The target is a BHLH domain-containing protein from Onchocercidae.

Target sequence: MLRAEAEKSDSEQGKVLTKKANKPLMERKRRARINKCLLEMRQMLVDDNRNGSPNYSKWEKADILEMSVDYIRQLKRRIAVNSKAKQPFSLPYFVDGFSNCVREMQNYTLLEKWSADMREYNSRLTSHLTARLQLFLNEPIMKVTVKQQ

Starting nanobody, numbered sequentially along the chain: QVQLVESGGSLVQPGGSLRLSCAASGRGTIVETVGWFRQAPGKEREFVAAIDLSRGYTNYADSAKGRFTLSRDNTKNTVYLQMNSLKPDDTAVYYCAALAYDPNSPLQINKEYWGQGTQVTVSS

Predicted structure:
């Protein structure tokens, strides 16, 4: 009976045809994903780059990729410099500098002829600055820094 | 903690002279500024003179200029007020004030300290 073999052949051919039909669609989906990424990279480079080429609309895929690599290299250099700069912070120097400024303001009140109102204002100001320094020292991030020193 | 001790207050005739002393005591503190104030009966306390000990800068009230001179001991623990050509209007209790901080304190902020005062009387 040819009908039973034809049904089996149609089922296997349908399976093969389904597989063949999916290759072109998967390739289009892959290209669309790549092109979307390239478009987004171009937009990021235009938004952040002030030294870039004036003809961004004519950039080839290779140009976008090369400029993106260069930009990532620039960012990595900036991060490395910033990591080294973190080491110059000294809590004792900061506290000493801040405290010295407050003392200069206090000394100025005694060394100059001020009205009682101006002396009271300066007293409130220096008390405010002192309280701000204490709040700074009590922040969670500063507690970790003080312990490590 | 700083303690200030004034001395040298006395009765003197008009045109006379006195030297007031302000001795600061207190281990582990740094005195930055010393000032002299005075208060006559029924009047507000008024500024007379002050010295910045780190720079030697001095400032005088108009009533003190030309008659009063601030100086300090070579040890820097004592400040002097030389008062010349004294007038009856100079009669007052003279107070020493100091701004000082503890260099071992986390904040190193000045505190204000006052002596108990010394009486100066200029009487004809």

Nothing here is measured in a lab: structures and outcomes alike are computed predictions.

## Trial 1: Asp52→Tyr/Gln108→Arg

In the binder, Asp52 of CDR2 rests against target Leu111, and Gln108 of CDR3 hydrogen-bonds through its backbone to target Arg103. Applied to the starting design, the pair of edits is predicted to favor binding, and the result becomes the working design.

Tyr52 keeps the Leu111 contact, reaches target Asn107 and hydrogen-bonds to target Glu104. Arg108 keeps the backbone bond and adds a salt bridge to target Asp96. Both plausibly suit the acidic side chains on this helix, though their contributions cannot be separated.

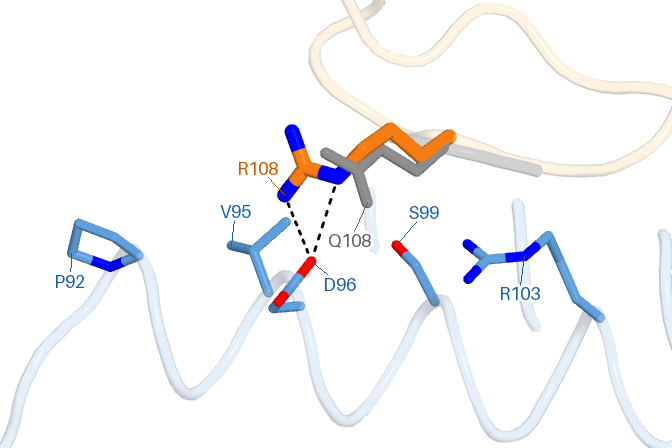
Gln108→Arg, with the old side chain in gray, the new one in orange and target residues including Asp96, Ser99 and Arg103 in blue. Only one of the repeated predictions is pictured each time, with dashes for its possible hydrogen bonds; only those that persist from model to model count as bonds in the text.

## Trial 2: Ile30→Arg/Tyr57→Arg

Ile30 in CDR1 has no consistent contact with the target, while Tyr57 in CDR2 lies against target Leu111. With both arginines, the binder is expected to hold the target about as firmly, so the working design stays as it is.

Arg30 finds no partner. Arg57 forms a salt bridge with target Glu112, but binder residues 50 and 57 leave target Leu111, Phe47 leaves target Lys113, and Tyr52 loses its bond to target Glu104. Gain and losses may simply cancel.

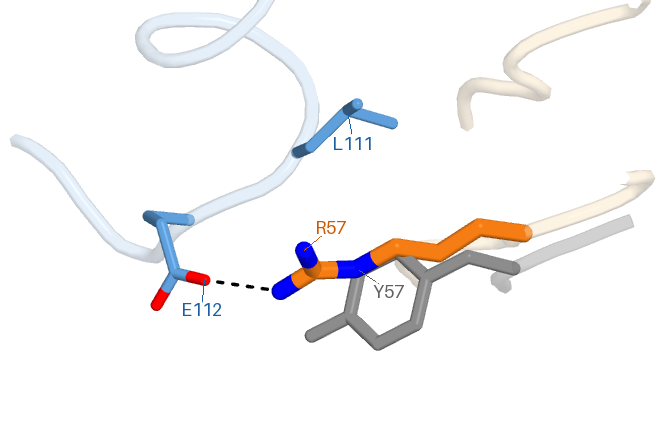
Tyr57→Arg beside target Leu111 and Glu112.

## Trial 3: Pro103→Lys

The binder's Pro103 sits in CDR3 and makes no lasting contact with the target. With lysine there, the binder likely ranks alongside the working design in predicted binding, and the edit is not kept.

The lysine is equally unengaged. Binder Glu32 gains some packing against target Arg103, apparently too little to matter.

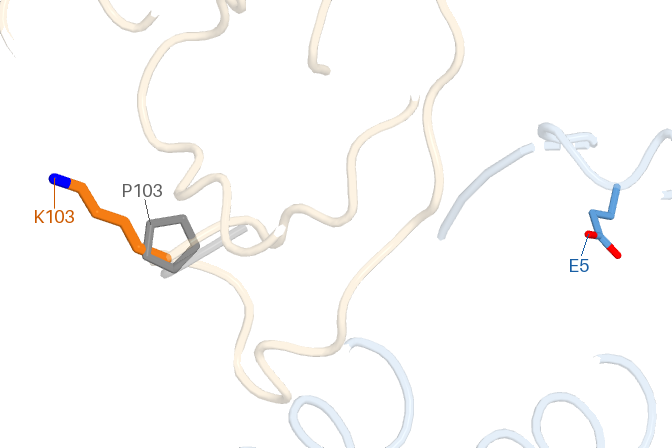
Pro103→Lys, shown with target Glu5.

## Trial 4: Arg27→Phe/Pro103→Lys

The same lysine now comes with an edit to Arg27 in CDR1. Neither original residue engages the target steadily. Relative to the working design, the pair leaves the modelled association essentially unaltered, and it is set aside.

Neither new side chain settles on the target, and binder Glu32 again gains packing against target Arg103. Even trading a charge for an aromatic ring seems to count for little outside the interface.

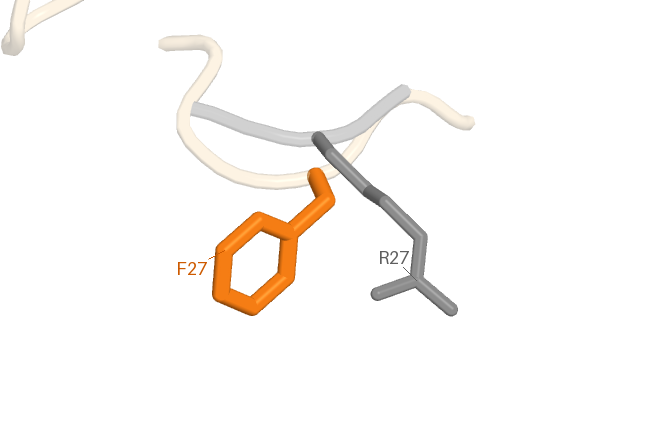
Arg27→Phe, with the old binder laid onto the new pose and no target residue near enough to draw.

## Trial 5: Leu99→Asn

Leu99 in CDR3 sits against target Gln106, Asn107 and Leu110, a largely polar setting. For the asparagine variant, predicted binding is higher, and the edit joins the working design.

Asn99 still touches Leu110 and now hydrogen-bonds to Asn107 and the backbone of Gln106. Its neighbors adjust: binder Thr33 trades packing on target Leu110 for Asn107, and Phe47 gains target Leu111 and Glu112, while Asn59 stops packing against Leu111 and Asp62 loses its salt bridge to target Lys113. Leucine's bulky forked tip may fit awkwardly here, so the gain could owe as much to shape as to hydrogen bonding.

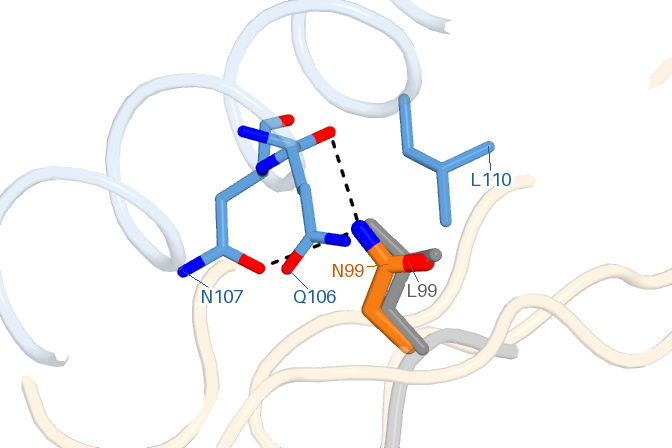
Leu99→Asn among target Gln106, Asn107 and Leu110.

## Trial 6: Ile109→Val

Ile109 in CDR3 leans on target Ser99 and Val102, and valine shortens it by one carbon. There is reason to expect that this makes binding neither stronger nor weaker, and the working design keeps isoleucine.

Val109 holds on to Val102 but not Ser99, and binder Tyr57 loses its hydrogen bond to target Glu112. A compact, beta-branched side chain appears sufficient here.

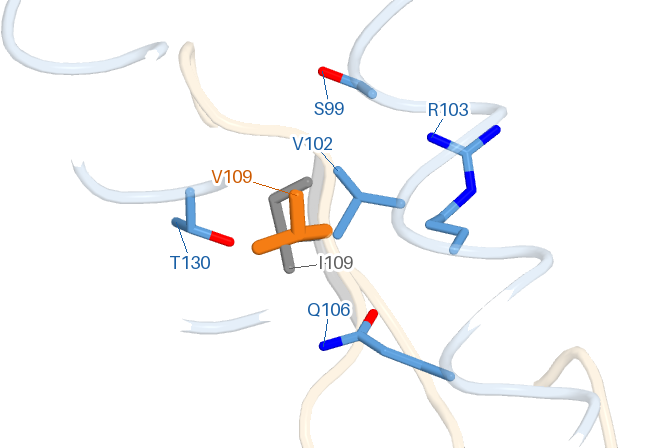
Ile109→Val near target Ser99, Val102 and Thr130.

## Trial 7: Tyr57→Asp/Ile109→Phe

Tyr57 covers target Leu111 and hydrogen-bonds to target Glu112, while Ile109 meets target Ser99 and Val102. Applied to the working design, these edits are predicted to disfavor binding heavily, and both are dropped.

Asp57 has no stable contact, and its charge may be unwelcome near Glu112. Phe109 actually touches more of the target, adding Thr130 and Leu133, but a broader contact need not be a better fit. Either the ring lost at 57 or the ring added at 109 could be responsible.

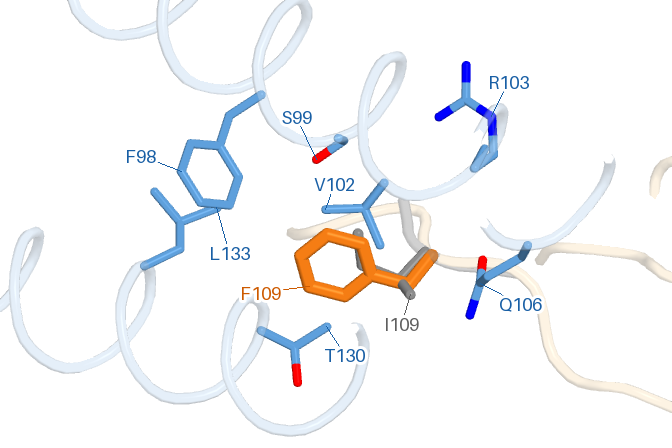
Ile109→Phe with target Ser99, Val102, Thr130 and Leu133.

## Trial 8: Thr33→Met/Ala98→Asp

Thr33 in CDR1 lies against target Asn107 and Leu111, and Ala98 in CDR3 only grazes target Leu110. With these edits, the binder is expected to hold the target far less firmly, so neither is kept.

The variant has no reliably predicted placement, so there are no new contacts to read. Methionine may crowd the helix, or aspartate may bury a charge at the base of CDR3.

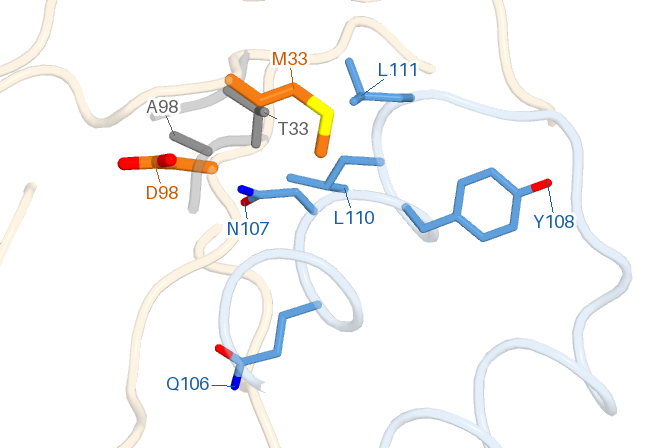
Thr33→Met/Ala98→Asp laid onto the earlier design's pose, near target Asn107, Leu110 and Leu111.

## Trial 9: Ala50→Tyr

Ala50 in CDR2 puts its methyl group against target Leu111. With tyrosine there, the binder likely ranks far below the working design in predicted binding, and alanine stays.

Tyr50 reaches both target Leu110 and Leu111, but binder Thr33 and Phe47 lose Leu111, and Phe47 also loses target Lys113. As the only edit, it accounts for the drop. The ring probably takes up the space that lets its neighbors close around Leu111.

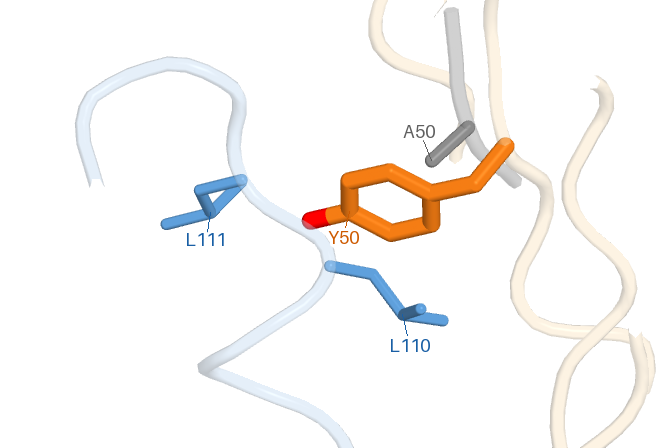
Ala50→Tyr against target Leu110 and Leu111.

## Trial 10: Leu107→Val/Ile109→Leu

Leu107 in CDR3 touches target Leu133 and Gln134, and its backbone hydrogen-bonds to target Ser99. Ile109 rests on target Ser99 and Val102. Relative to the working design, the pair weakens the modelled association and is discarded.

Val107 retains only Leu133, while Leu109 keeps the old contacts and adds target Thr130. The shorter reach at 107 is a natural suspect, although the altered branching at 109 may contribute.

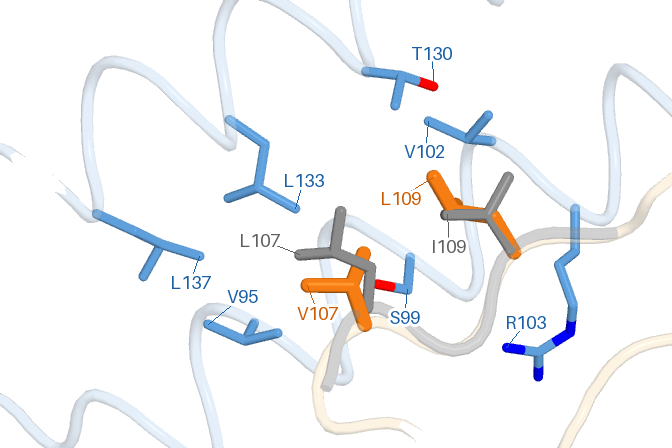
Leu107→Val/Ile109→Leu, with the old binder laid onto the new pose, near target Ser99, Val102, Thr130 and Leu133.

## Trial 11: Thr33→Val

Thr33, in contact with target Asn107 and Leu111, exchanges its hydroxyl for a methyl. For this edit, computed binding is steady, and the working design is unchanged.

Val33 keeps both contacts and adds target Leu110, while binder Tyr57 and Asn59 lose their hydrogen bonds to target Glu112. The site seems to accept a side chain of this shape with or without the hydroxyl.

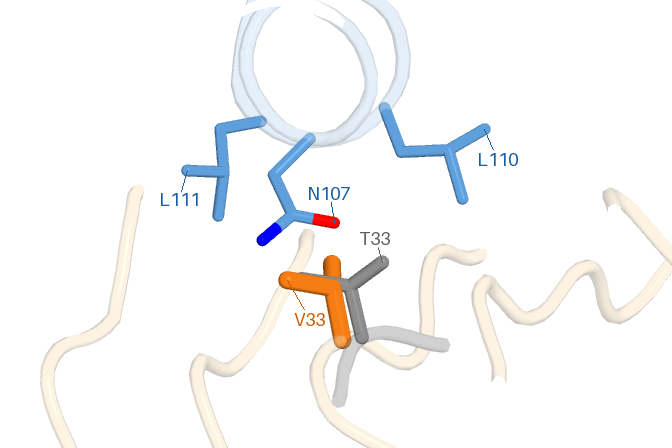
Thr33→Val beside target Asn107, Leu110 and Leu111.

## Trial 12: Tyr57→Asn/Asn110→Leu

Tyr57 engages target Leu111 and Glu112. Asn110 in CDR3 nestles against target Arg103 and Gln106, hydrogen-bonding to Gln106 through its backbone and to target Asn107 through its side chain. There is reason to expect much weaker binding from these edits, and they go no further.

Asn57 falls out of contact, and Leu110 in the binder keeps everything but the bond to Asn107. Binder Tyr52 also lets go of target Glu104, and Asn59 loses its bond to target Glu112. A loosened CDR2, the missing amide at 110, or both could explain the loss.

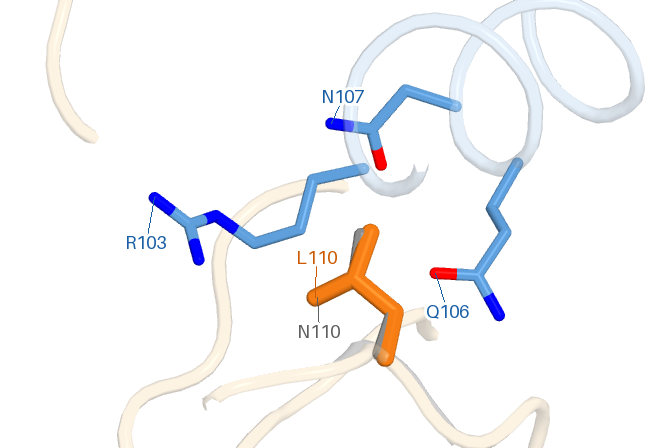
Asn110→Leu with target Arg103, Gln106 and Asn107.

## Trial 13: Arg108→Tyr/Ile109→Trp

Arg108 forms a salt bridge with target Asp96 and a backbone hydrogen bond to target Arg103, whose like charge is close by. Ile109 contacts target Ser99 and Val102. Applied to the working design, the two aromatics strongly disfavor predicted binding and are rejected.

No trustworthy pose emerges, so contacts cannot explain the result. Tyrosine cannot supply the salt bridge, and tryptophan may well be too large for position 109.

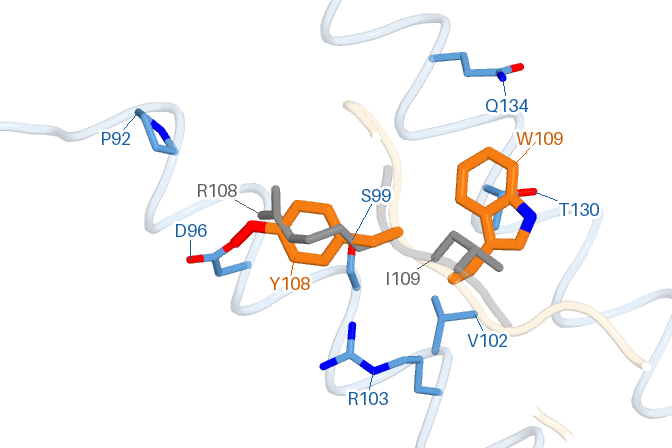
Arg108→Tyr/Ile109→Trp, shown with target Asp96, Ser99, Val102 and Arg103.

## Trial 14: Glu32→Phe/Tyr52→Gln

Glu32 in CDR1 pairs with the charge of target Arg103 and hydrogen-bonds to target Asn107, though it lies near the acidic target Glu104. Tyr52 bonds to that glutamate and touches target Leu111. With both replaced, the binder is predicted to hold the target far less firmly, and the working design stands.

The pose is again too uncertain to interpret. Any relief of repulsion from Glu104 is presumably outweighed by removing the salt bridge, the tyrosine ring, or both.

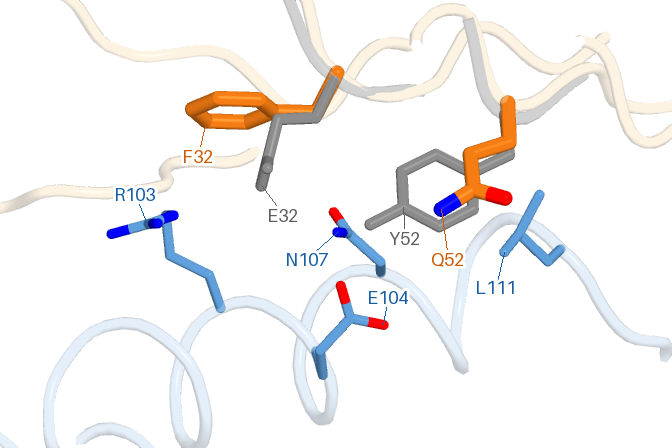
Glu32→Phe/Tyr52→Gln laid onto the earlier design's pose, near target Arg103, Glu104, Asn107 and Leu111.

## Trial 15: Asn99→Met

Asn99 hydrogen-bonds to target Asn107 and the backbone of target Gln106, and touches target Leu110. With methionine, the binder likely ranks level with the working design in predicted binding, so asparagine remains.

Met99 packs against the same residues without those bonds, and binder Asn110 gains a hydrogen bond to the backbone of target Arg103. Polarity at 99 thus appears optional, and flexible methionine may settle in where leucine fits less well.

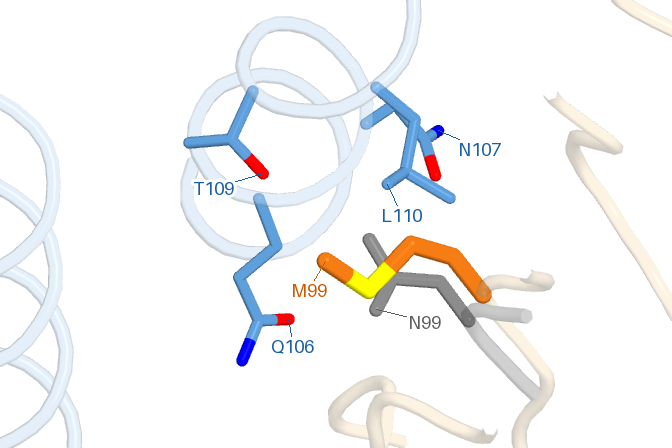
Asn99→Met among target Gln106, Asn107, Thr109 and Leu110.

## Trial 16: Thr33→Val/Pro106→Arg/Leu107→Ile/Ile109→Val

Thr33 touches target Asn107 and Leu111. In CDR3, Pro106 just brushes target Val95, Leu107 meets target Leu133 and Gln134 with a backbone bond to target Ser99, and Ile109 lies on target Ser99 and Val102. Relative to the working design, the four edits strengthen the predicted association, and all are adopted.

Arg106 and Ile107 both reach target Leu137, and Ile107 keeps Leu133 and Gln134 but not the backbone bond. Val33 adds target Leu110 and Val109 adds target Thr130, while binder Tyr57 and Asn59 lose their bonds to target Glu112. Each valine is neutral alone, which suggests that the new packing on Leu137 helps, but no single edit can take the credit.

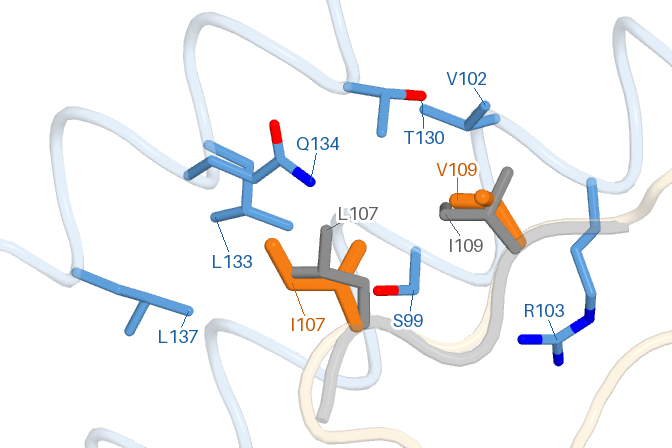
Leu107→Ile/Ile109→Val with target Val102, Thr130, Leu133, Gln134 and Leu137.

## What this target wants from a binder

The best design comes from trial 16 and carries Thr33→Val/Asp52→Tyr/Leu99→Asn/Pro106→Arg/Leu107→Ile/Gln108→Arg/Ile109→Val. Its predicted binding is far better than that of the starting nanobody.

Final sequence: QVQLVESGGSLVQPGGSLRLSCAASGRGTIVEVVGWFRQAPGKEREFVAAIYLSRGYTNYADSAKGRFTLSRDNTKNTVYLQMNSLKPDDTAVYYCAANAYDPNSRIRVNKEYWGQGTQVTVSS

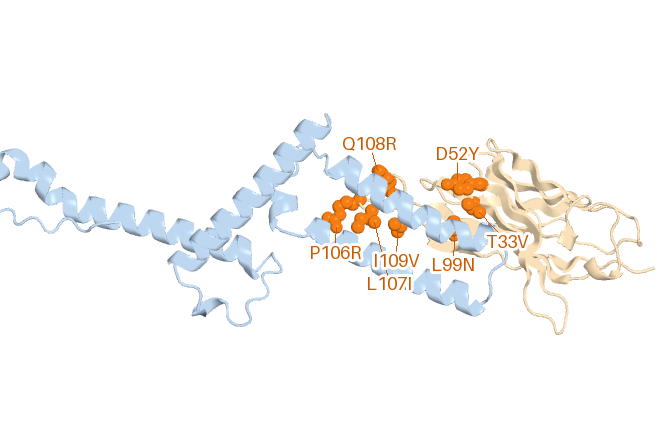
The whole final complex, with the target in pale blue, the binder in pale orange and the side chains that differ from the start as orange spheres.

Around target Leu110 and Leu111, the predictions favor a close-fitting, mostly hydrophobic cradle: binder Phe37, Phe47 and Tyr57, a small Ala50, and valine or threonine at 33. Along the polar stretch of that helix they favor complementary partners, with Glu32 for target Arg103, Tyr52 for target Glu104, Arg108 for target Asp96, and Asn110 for target Gln106 and Asn107. At binder position 99, asparagine improves on leucine, and methionine does about as well.

Further along CDR3, they favor isoleucine or valine at 109 against target Val102, and leucine or isoleucine at 107 against target Leu133 and Gln134. In the best combination, Arg106 and Ile107 extend this patch to target Leu137. Binder positions 27, 30 and 103 seem to matter little.

The clearest thing to avoid is bulk at binder position 50. On the weaker evidence of paired edits, the predictions also discourage aromatics at 109, short polar residues at 57, valine at 107, methionine at 33 with aspartate at 98, and giving up the polar partners at 32, 52, 108 and 110.